Interviewer: The surface this nanobody covers on CheW from Caldicellulosiruptor is a hydrophobic patch bordered by loops carrying charged side chains.

The target sequence is: MEQYLIFRLADEHYGLNVNNIENIEKLMPITRVPHTKEYVKGVINLRGEIVPVIDLREKIGVEKEDFGEETRILIVNWKSEFKVGLIIDEVLDVVYLSKEDFDQATRDRNEFKFSIAKYNGLLINIINLEDVLFEKTEEV

The starting nanobody is: QVQLVESGGGLVRTGGSLRLSCAASGSLSFLHIWKWYRQAPGLQREWIATIFKDKPNQYASSVEGRFTGSRENEETVYLYLNNLEPEDTAVYYCEVVDLLKMESYWGQGTQVTVSS

Predicted complex (target, then binder):
């Protein structure tokens, strides 16, 4: 049984293991950086640390909503090596999920495959950061 | 497009030392990290070091205390291999992870051979 942050991207629900999350920030000014992928919105200065920020909606390929009062930046720490900010539309809940909450089926969106969990009548797309943040470049 | 070239490998006796280097050609963003790996014959590629700009480096337990990484500049890093043993024989690879481009790049590797 592990804790997951449940959040919204457009009209869909997503979950991320809390172990990956360092903090949740309100939207703040993002400094644009040239020559990056469209979903890379730039960098923020987070208490003296420069953190890249990506728009998770653009990365995954869901419809973008305008920014609002509920918009947040999830600060995730990947493998204890670096931090990335993920723009999301709304934080909904923090829940415990066990193996029994997971469906054997997966959901595809573009090149991404998500595990599915059920919580309070909702279907939650479970994100694995390794599968979402970086495109694998190693070939056999 | 960024290309990485490792160098400094070679044949060395047990107990010897080598300095490996990894140099990038092309444009890296200002926000990137470097990693070193090795692959011995018949084994899986093994992470051995992560080299940071502004915090202490990380090392695999198999090499900690013997291997030291350092940055020369924004395009070049070193890996100092000390107290080499035959089991350190491998092809050594560098990777750079560009955090603004959200891409990683690999070198083609440099052979290190440690003789008895």
């Amino acid at each position: 049984m592990e804790q997951y942050l449940i959040f919204r991207l457009a009209d869909e629900h997503y979950g991320l293991n809390v172990n990956n999350i360092e903090n949740i920030e309100k939207l703040m000014p993002i400094t644009r950086v040239p020559h990056t992928k469209e979903y890379v919105k730039g960098v923020i200065n987070l208490r003296g640390e420069i953190v890249p920020v990506i728009d998770l909606r653009e990365k995954i390929g869901v419809e973008k909503e305008d920014f609002g009062e509920e918009t947040r930046i999830l600060i995730v720490n990947w493998k204890s090596e670096f931090k990335v900010g993920l723009i999301i539309d709304e934080v909904l809940d923090v829940v415990y999920l066990s193996k029994e909450d997971f469906d054997q089926a997966t959901r595809d969106r573009n090149e991404f495959k998500f595990s599915i969990a059920k919580y309070n009548g909702l279907l939650i797309n479970i994100i694995n950061l390794e599968d979402v943040l970086f495109e694998k470049t190693e070939e056999v | 497009q960024v290309q990485l070239v490792e160098s400094g490998g070679g044949l060395v006796r047990t107990g010897g030392s080598l300095r490996l280097s990894c140099a990038a050609s092309g444009s890296l963003s200002f926000l990137h990290i470097w990693k070193w790996y090795r692959q011995a014959p018949g084994l899986q590629r093994e992470w051995i070091a992560t080299i940071f700009k502004d915090k202490p480096n990380q090392y695999a337990s198999s090499v900690e205390g013997r291997f030291t990484g350092s940055r020369e500049n924004e395009e070049t890093v070193y890996l100092y291999l000390n107290n080499l043993e035959p089991e350190d024989t491998a092809v050594y690879y560098c990777e750079v992870v560009d955090l603004l481009k959200m891409e990683s790049y690999w070198g083609q590797g440099t052979q290190v051979t440690v003789s008895s």

How do they meet?

Designer: With each chain numbered sequentially, not by an antibody scheme, binder Lys35 and Thr50 engage target Glu81, while CDR3 lies across target Val33, Lys37, Phe82 and Phe134. All structures and binding outcomes here are computed, not measured. Each round mutates the best design so far, the template.

Interviewer: For L99P/K101F, which way does binding move, if at all?

Designer: Upward: predicted binding improves, and this becomes the template. In CDR3, Pro99 keeps leucine's contact with target Phe82. Phe101 rests against target Thr36, as Leu100 now does, and the backbone hydrogen bond to target Lys37 passes from position 101 to Met102. The loop may fit more snugly, though neither mutation can be credited alone.

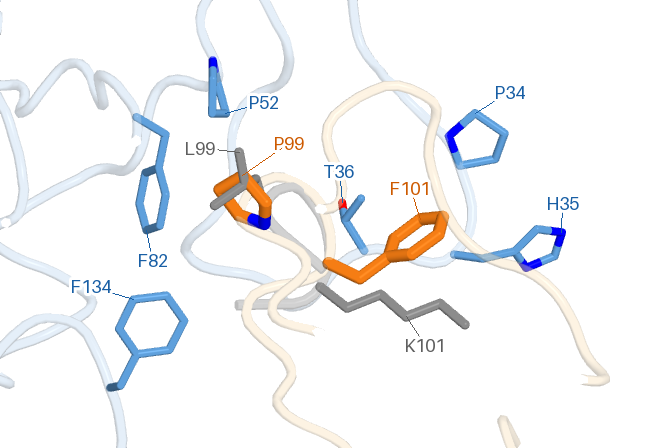
L99P/K101F near target Thr36 and Phe82, with old side chains gray, new ones orange and target residues blue. Throughout, dashed lines are the polar contacts of just the one model drawn; the text counts only contacts that most of the models share.

Interviewer: Before I order S104R, does it hurt binding?

Designer: No, it is predicted to help, and it carries forward. This CDR3 serine has no steady partner, whereas arginine reaches target Phe134. That packing apparently outweighs the like charge of nearby target Lys79.

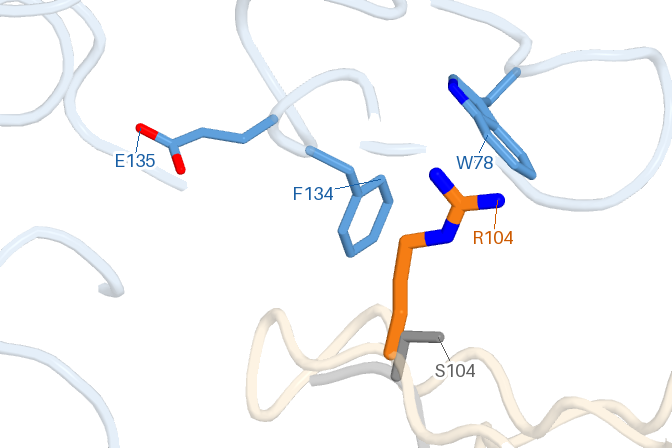
S104R beside target Trp78, Phe134 and Glu135.

Interviewer: Is P99A/R104S predicted to improve on the template?

Designer: No, it is a large step backward. Ala99 still touches target Phe82, but Ser104 exchanges packing against target Phe134 for a backbone hydrogen bond to Thr137. Binder Thr50 also loses target Glu81. Undoing the helpful arginine probably explains part of the loss.

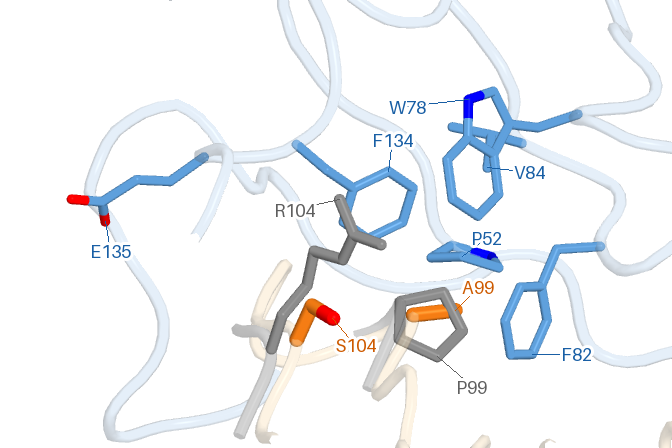
P99A/R104S near target Trp78, Phe82 and Phe134.

Interviewer: What happens if we go with I33H/V97F/D98I?

Designer: Predicted binding gets much weaker, with no reliable placement of the nanobody. In the template, Ile33 of CDR1 contacts target Glu81 and Phe82, Val97 of CDR3 nestles among target Trp78, Phe82 and Phe134, and Asp98 grazes that Phe134. Crowding of this aromatic cluster is one possible cause.

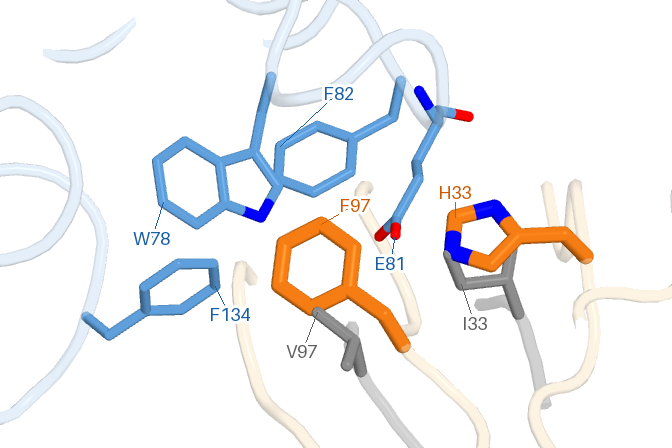
I33H and V97F among target Trp78, Glu81, Phe82 and Phe134.

Interviewer: In which direction does T50M take binding?

Designer: Downward: modelled binding deteriorates. Methionine at this CDR2 position still lies against target Glu81, but lacks the hydroxyl that hydrogen bonds to it, which is the likely cost.

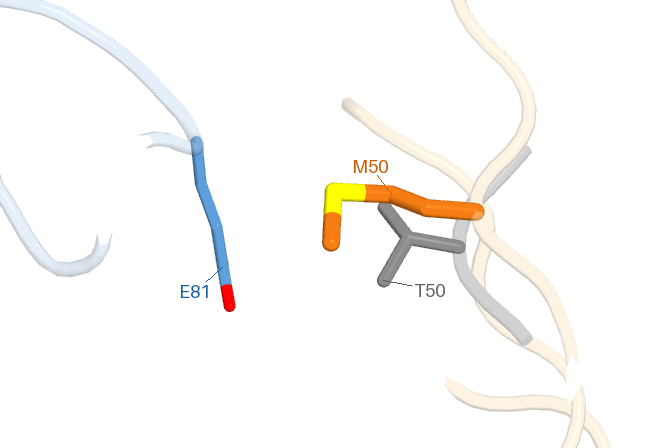
T50M beside target Glu81.

Interviewer: Does K35R/K55R/Q58D do any harm?

Designer: No, it helps in the prediction, and all three enter the template. In CDR1, Arg35 keeps the salt bridge to target Glu81 and adds packing against Trp78 and Lys79, despite the latter's positive charge. In CDR2, positions 55 and 58 only skim target Ser80 and Glu81 beforehand; now Arg55 hydrogen bonds to the Ser80 backbone, while Asp58 has no lasting contact. Arginine's reach may explain the gain.

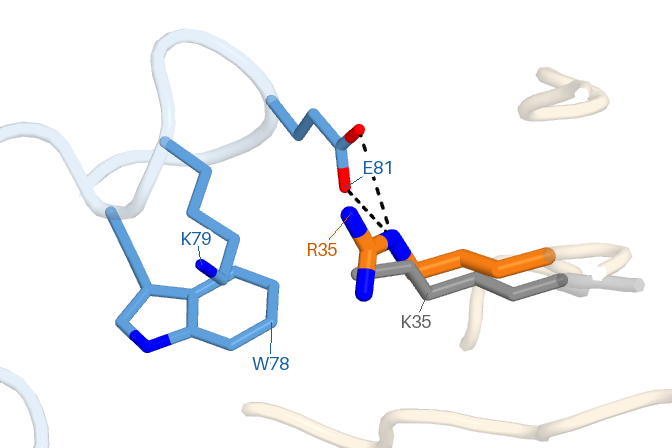
K35R near target Trp78, Lys79 and Glu81.

Interviewer: Would R35Y be an improvement?

Designer: No, a large predicted setback. Tyrosine hydrogen bonds to target Glu81 but cannot form a salt bridge, suggesting that the charge matters. Binder positions 35 and 104 both lose their packing against target Trp78, and Arg55 loses its hydrogen bond.

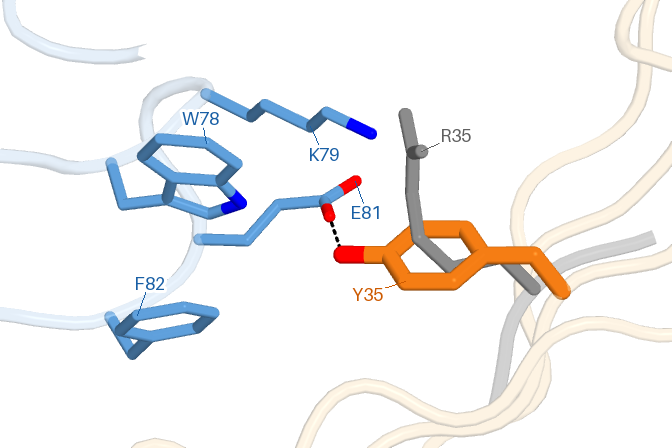
R35Y beside target Trp78, Lys79 and Glu81.

Interviewer: What becomes of binding with T50K/F101D?

Designer: It is expected to weaken sharply, and no trustworthy pose emerges. Lysine removes the hydroxyl serving target Glu81, while aspartate puts a charge where a ring covers target Thr36. Either could be responsible.

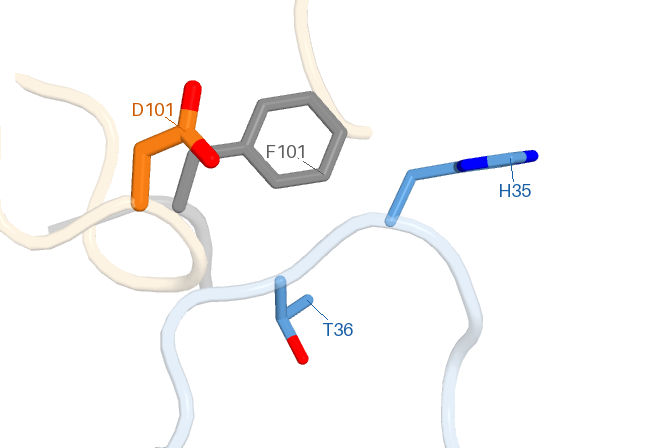
F101D near target His35 and Thr36.

Interviewer: Which way does R104Y go?

Designer: Steeply downward in the prediction. Template Arg104 lies against both Trp78 and Phe134 of the target; tyrosine meets target Glu135 instead, and binder Arg35 stops packing against target Lys79. A rigid ring seemingly cannot follow arginine's path.

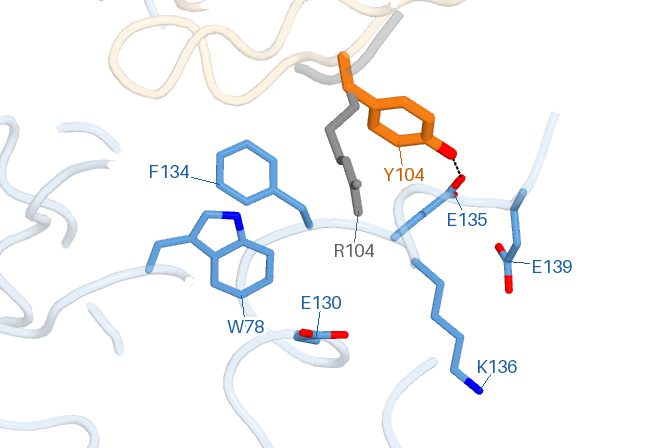
R104Y with target Trp78, Phe134 and Glu135.

Interviewer: Before I order I33V/R55G, would it hurt?

Designer: Yes, predicted binding suffers. The shorter Val33 retains target Phe82 but loses Glu81, and Gly55 has no side chain to bond with the target's Ser80 backbone. Both losses may contribute.

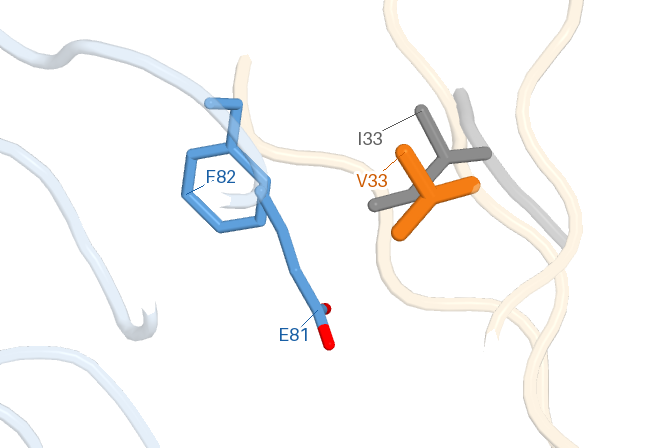
I33V beside target Glu81 and Phe82.

Interviewer: Is F52W/F101W/E103Y expected to beat the template?

Designer: No, it falls far behind. Trp52 in CDR2 and Trp101 keep the phenylalanines' contacts with target Glu81 and Thr36. Tyr103 touches target Lys37 and Glu135, but replaces the Lys37 salt bridge with a hydrogen bond. Binder Met102 shifts its backbone bond from Lys37 to Glu135, and Arg55 releases target Ser80. The added bulk apparently fails to repay these disturbed polar contacts.

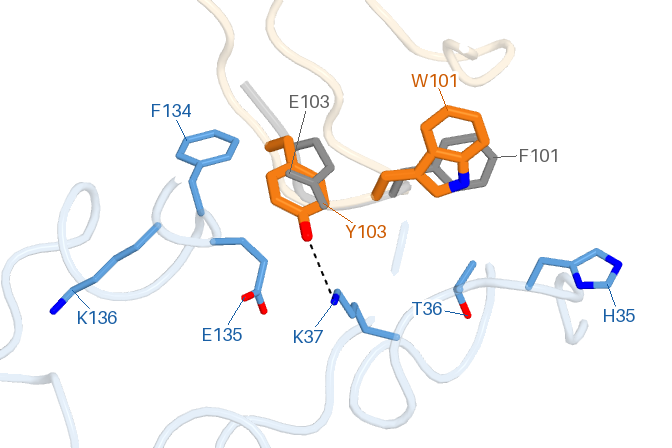
F101W and E103Y near target Thr36, Lys37 and Glu135.

Interviewer: What happens with P99V?

Designer: Computed binding gets weaker. Valine keeps target Phe82 and adds Pro52, so the contacts don't explain it. Perhaps proline's restricted backbone helps hold CDR3 in shape.

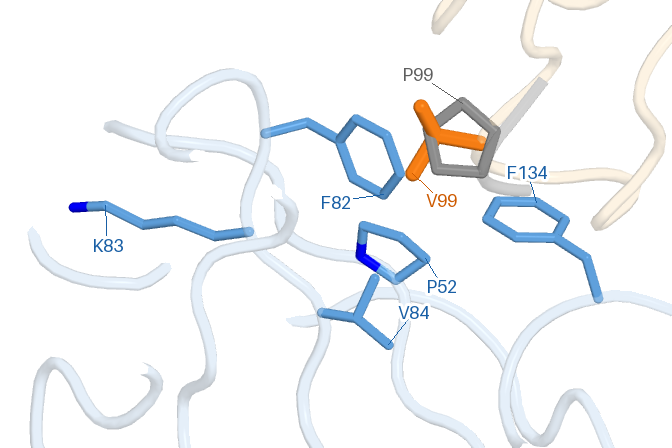
P99V near target Pro52 and Phe82.

Interviewer: For R104G, what is the direction of any change?

Designer: Downward: predicted binding deteriorates greatly. Glycine gives up target Trp78 and Phe134 and merely brushes Thr137, while binder Arg35 loses its packing against target Lys79. Alongside serine and tyrosine, this suggests a need for a long, flexible side chain.

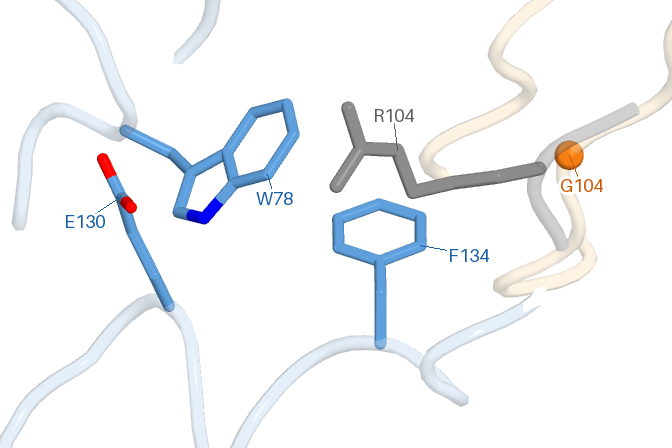
R104G beside target Trp78 and Phe134.

Interviewer: Does R55Y hurt binding?

Designer: Yes, badly, according to the prediction. The complex is too uncertain to read new contacts from. Arginine's hydrogen bond to the target's Ser80 backbone may be hard for a stiff ring to reproduce.

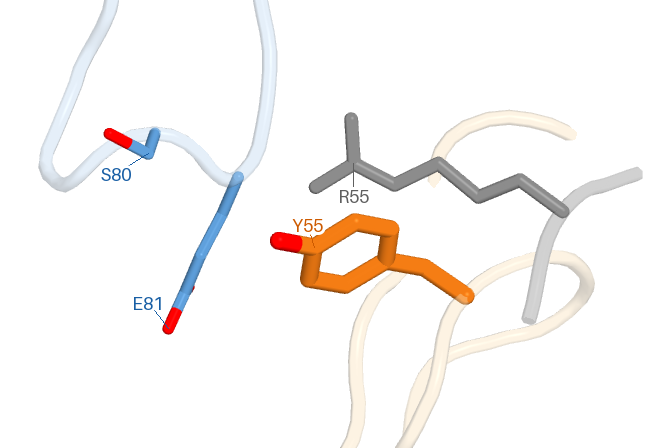
R55Y near target Ser80 and Glu81.

Interviewer: Is T50S a predicted improvement?

Designer: No, roughly equal, so threonine stays. Serine keeps the hydrogen bond to target Glu81 without the packing, and binder Arg35 eases off target Lys79. Set beside methionine, this suggests that the hydroxyl matters more than the methyl.

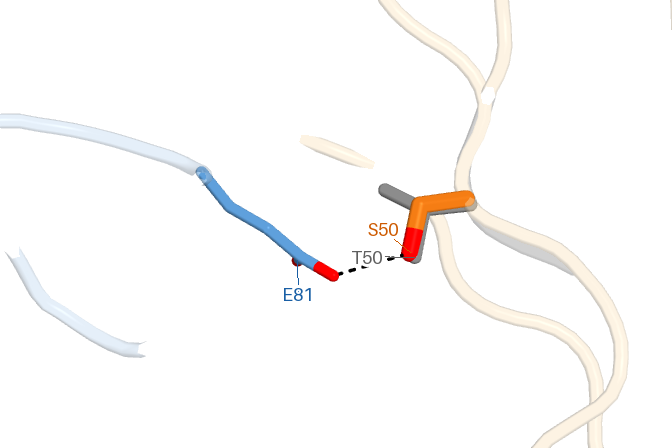
T50S beside target Glu81.

Interviewer: What if we go with L31R/I33P/F52D?

Designer: Modelled binding becomes far weaker, without a dependable pose. In the template, CDR1's Leu31 covers target Pro52, Ile33 meets target Glu81 and Phe82, and Phe52 leans on that Glu81. Arginine on a nonpolar patch, a proline-constrained backbone or aspartate facing glutamate could each be costly.

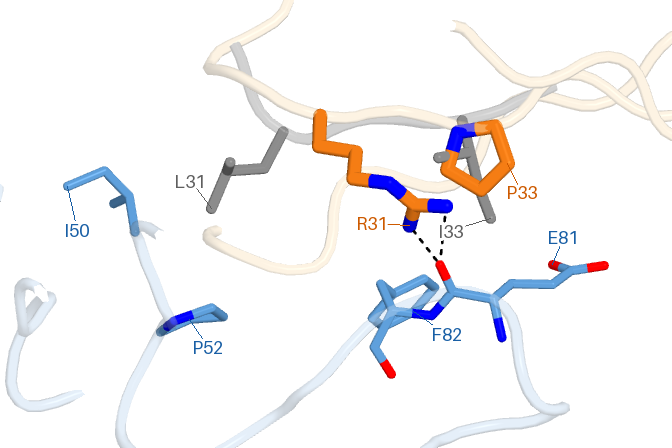
L31R and I33P near target Pro52, Glu81 and Phe82.

Interviewer: Where does I33L/F52L/D98N send binding?

Designer: Far downward in the prediction, again with no clear bound arrangement. The leucines remain hydrophobic but change the shapes facing target Glu81 and Phe82, so fit may matter. Asp98 hardly touches the target, though it could support its own loop. The effects can't be separated.

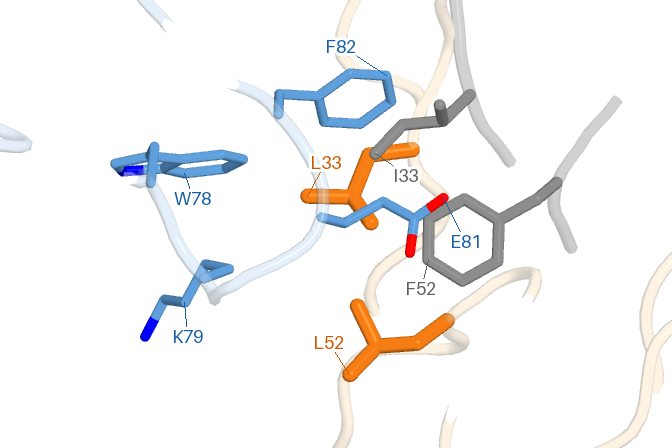
I33L and F52L near target Glu81 and Phe82.

Interviewer: Before I order L100S/E103A, does binding suffer?

Designer: Yes, the predicted loss is large. Ser100 gives up leucine's packing against target Val33 and Thr36, and Ala103 loses the salt bridge to target Lys37. Binder Met102 gains target Pro52 and Val84 but loses its backbone bond to Lys37, suggesting a looser hold on that loop.

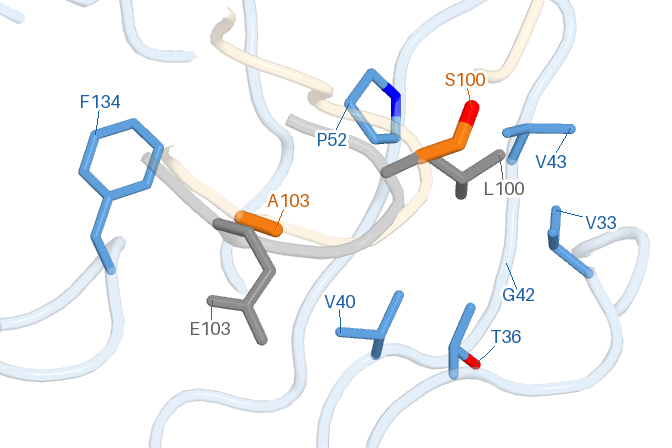
L100S/E103A near target Val33, Thr36 and Phe134.

Interviewer: Which design comes out best overall?

Designer: The one carrying K35R/K55R/Q58D/L99P/K101F/S104R. It is predicted to bind far better than the start, with a confidently modelled interface.

Its sequence is: QVQLVESGGGLVRTGGSLRLSCAASGSLSFLHIWRWYRQAPGLQREWIATIFKDRPNDYASSVEGRFTGSRENEETVYLYLNNLEPEDTAVYYCEVVDPLFMERYWGQGTQVTVSS

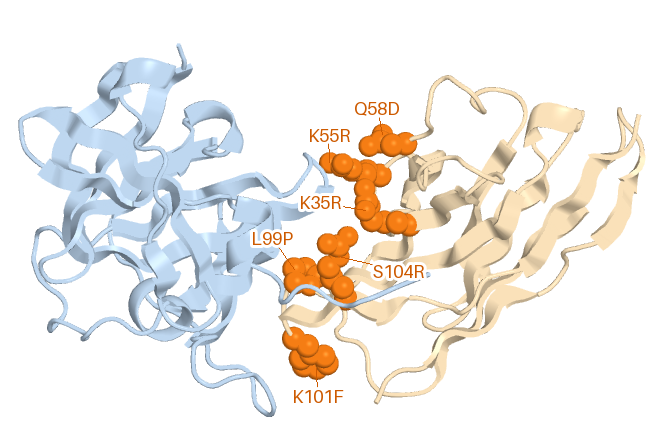
The final complex, with the target pale blue, the binder pale orange and side chains that differ from the start as orange spheres.

Interviewer: What does this target want from a binder?

Designer: Around target Ser80 and Glu81, the predictions favor arginines at binder positions 35 and 55 and a small hydroxyl side chain at 50. Binder Ile33 and Phe52 flank that glutamate, while Val97, Pro99 and Arg104 cover the target's aromatic Trp78, Phe82 and Phe134.

Along the target loop from Val33 to Lys37, they favor hydrophobic binder residues at 100 and 101 and an acid at 103, though those positions only change in combination. Binder Met102, never mutated, sits among target Tyr39, Ile54, Leu133 and Phe134.

They disfavor trading the arginines for tyrosine, shortening Arg104, giving up salt bridges and, more tentatively, putting charges at hydrophobic contacts.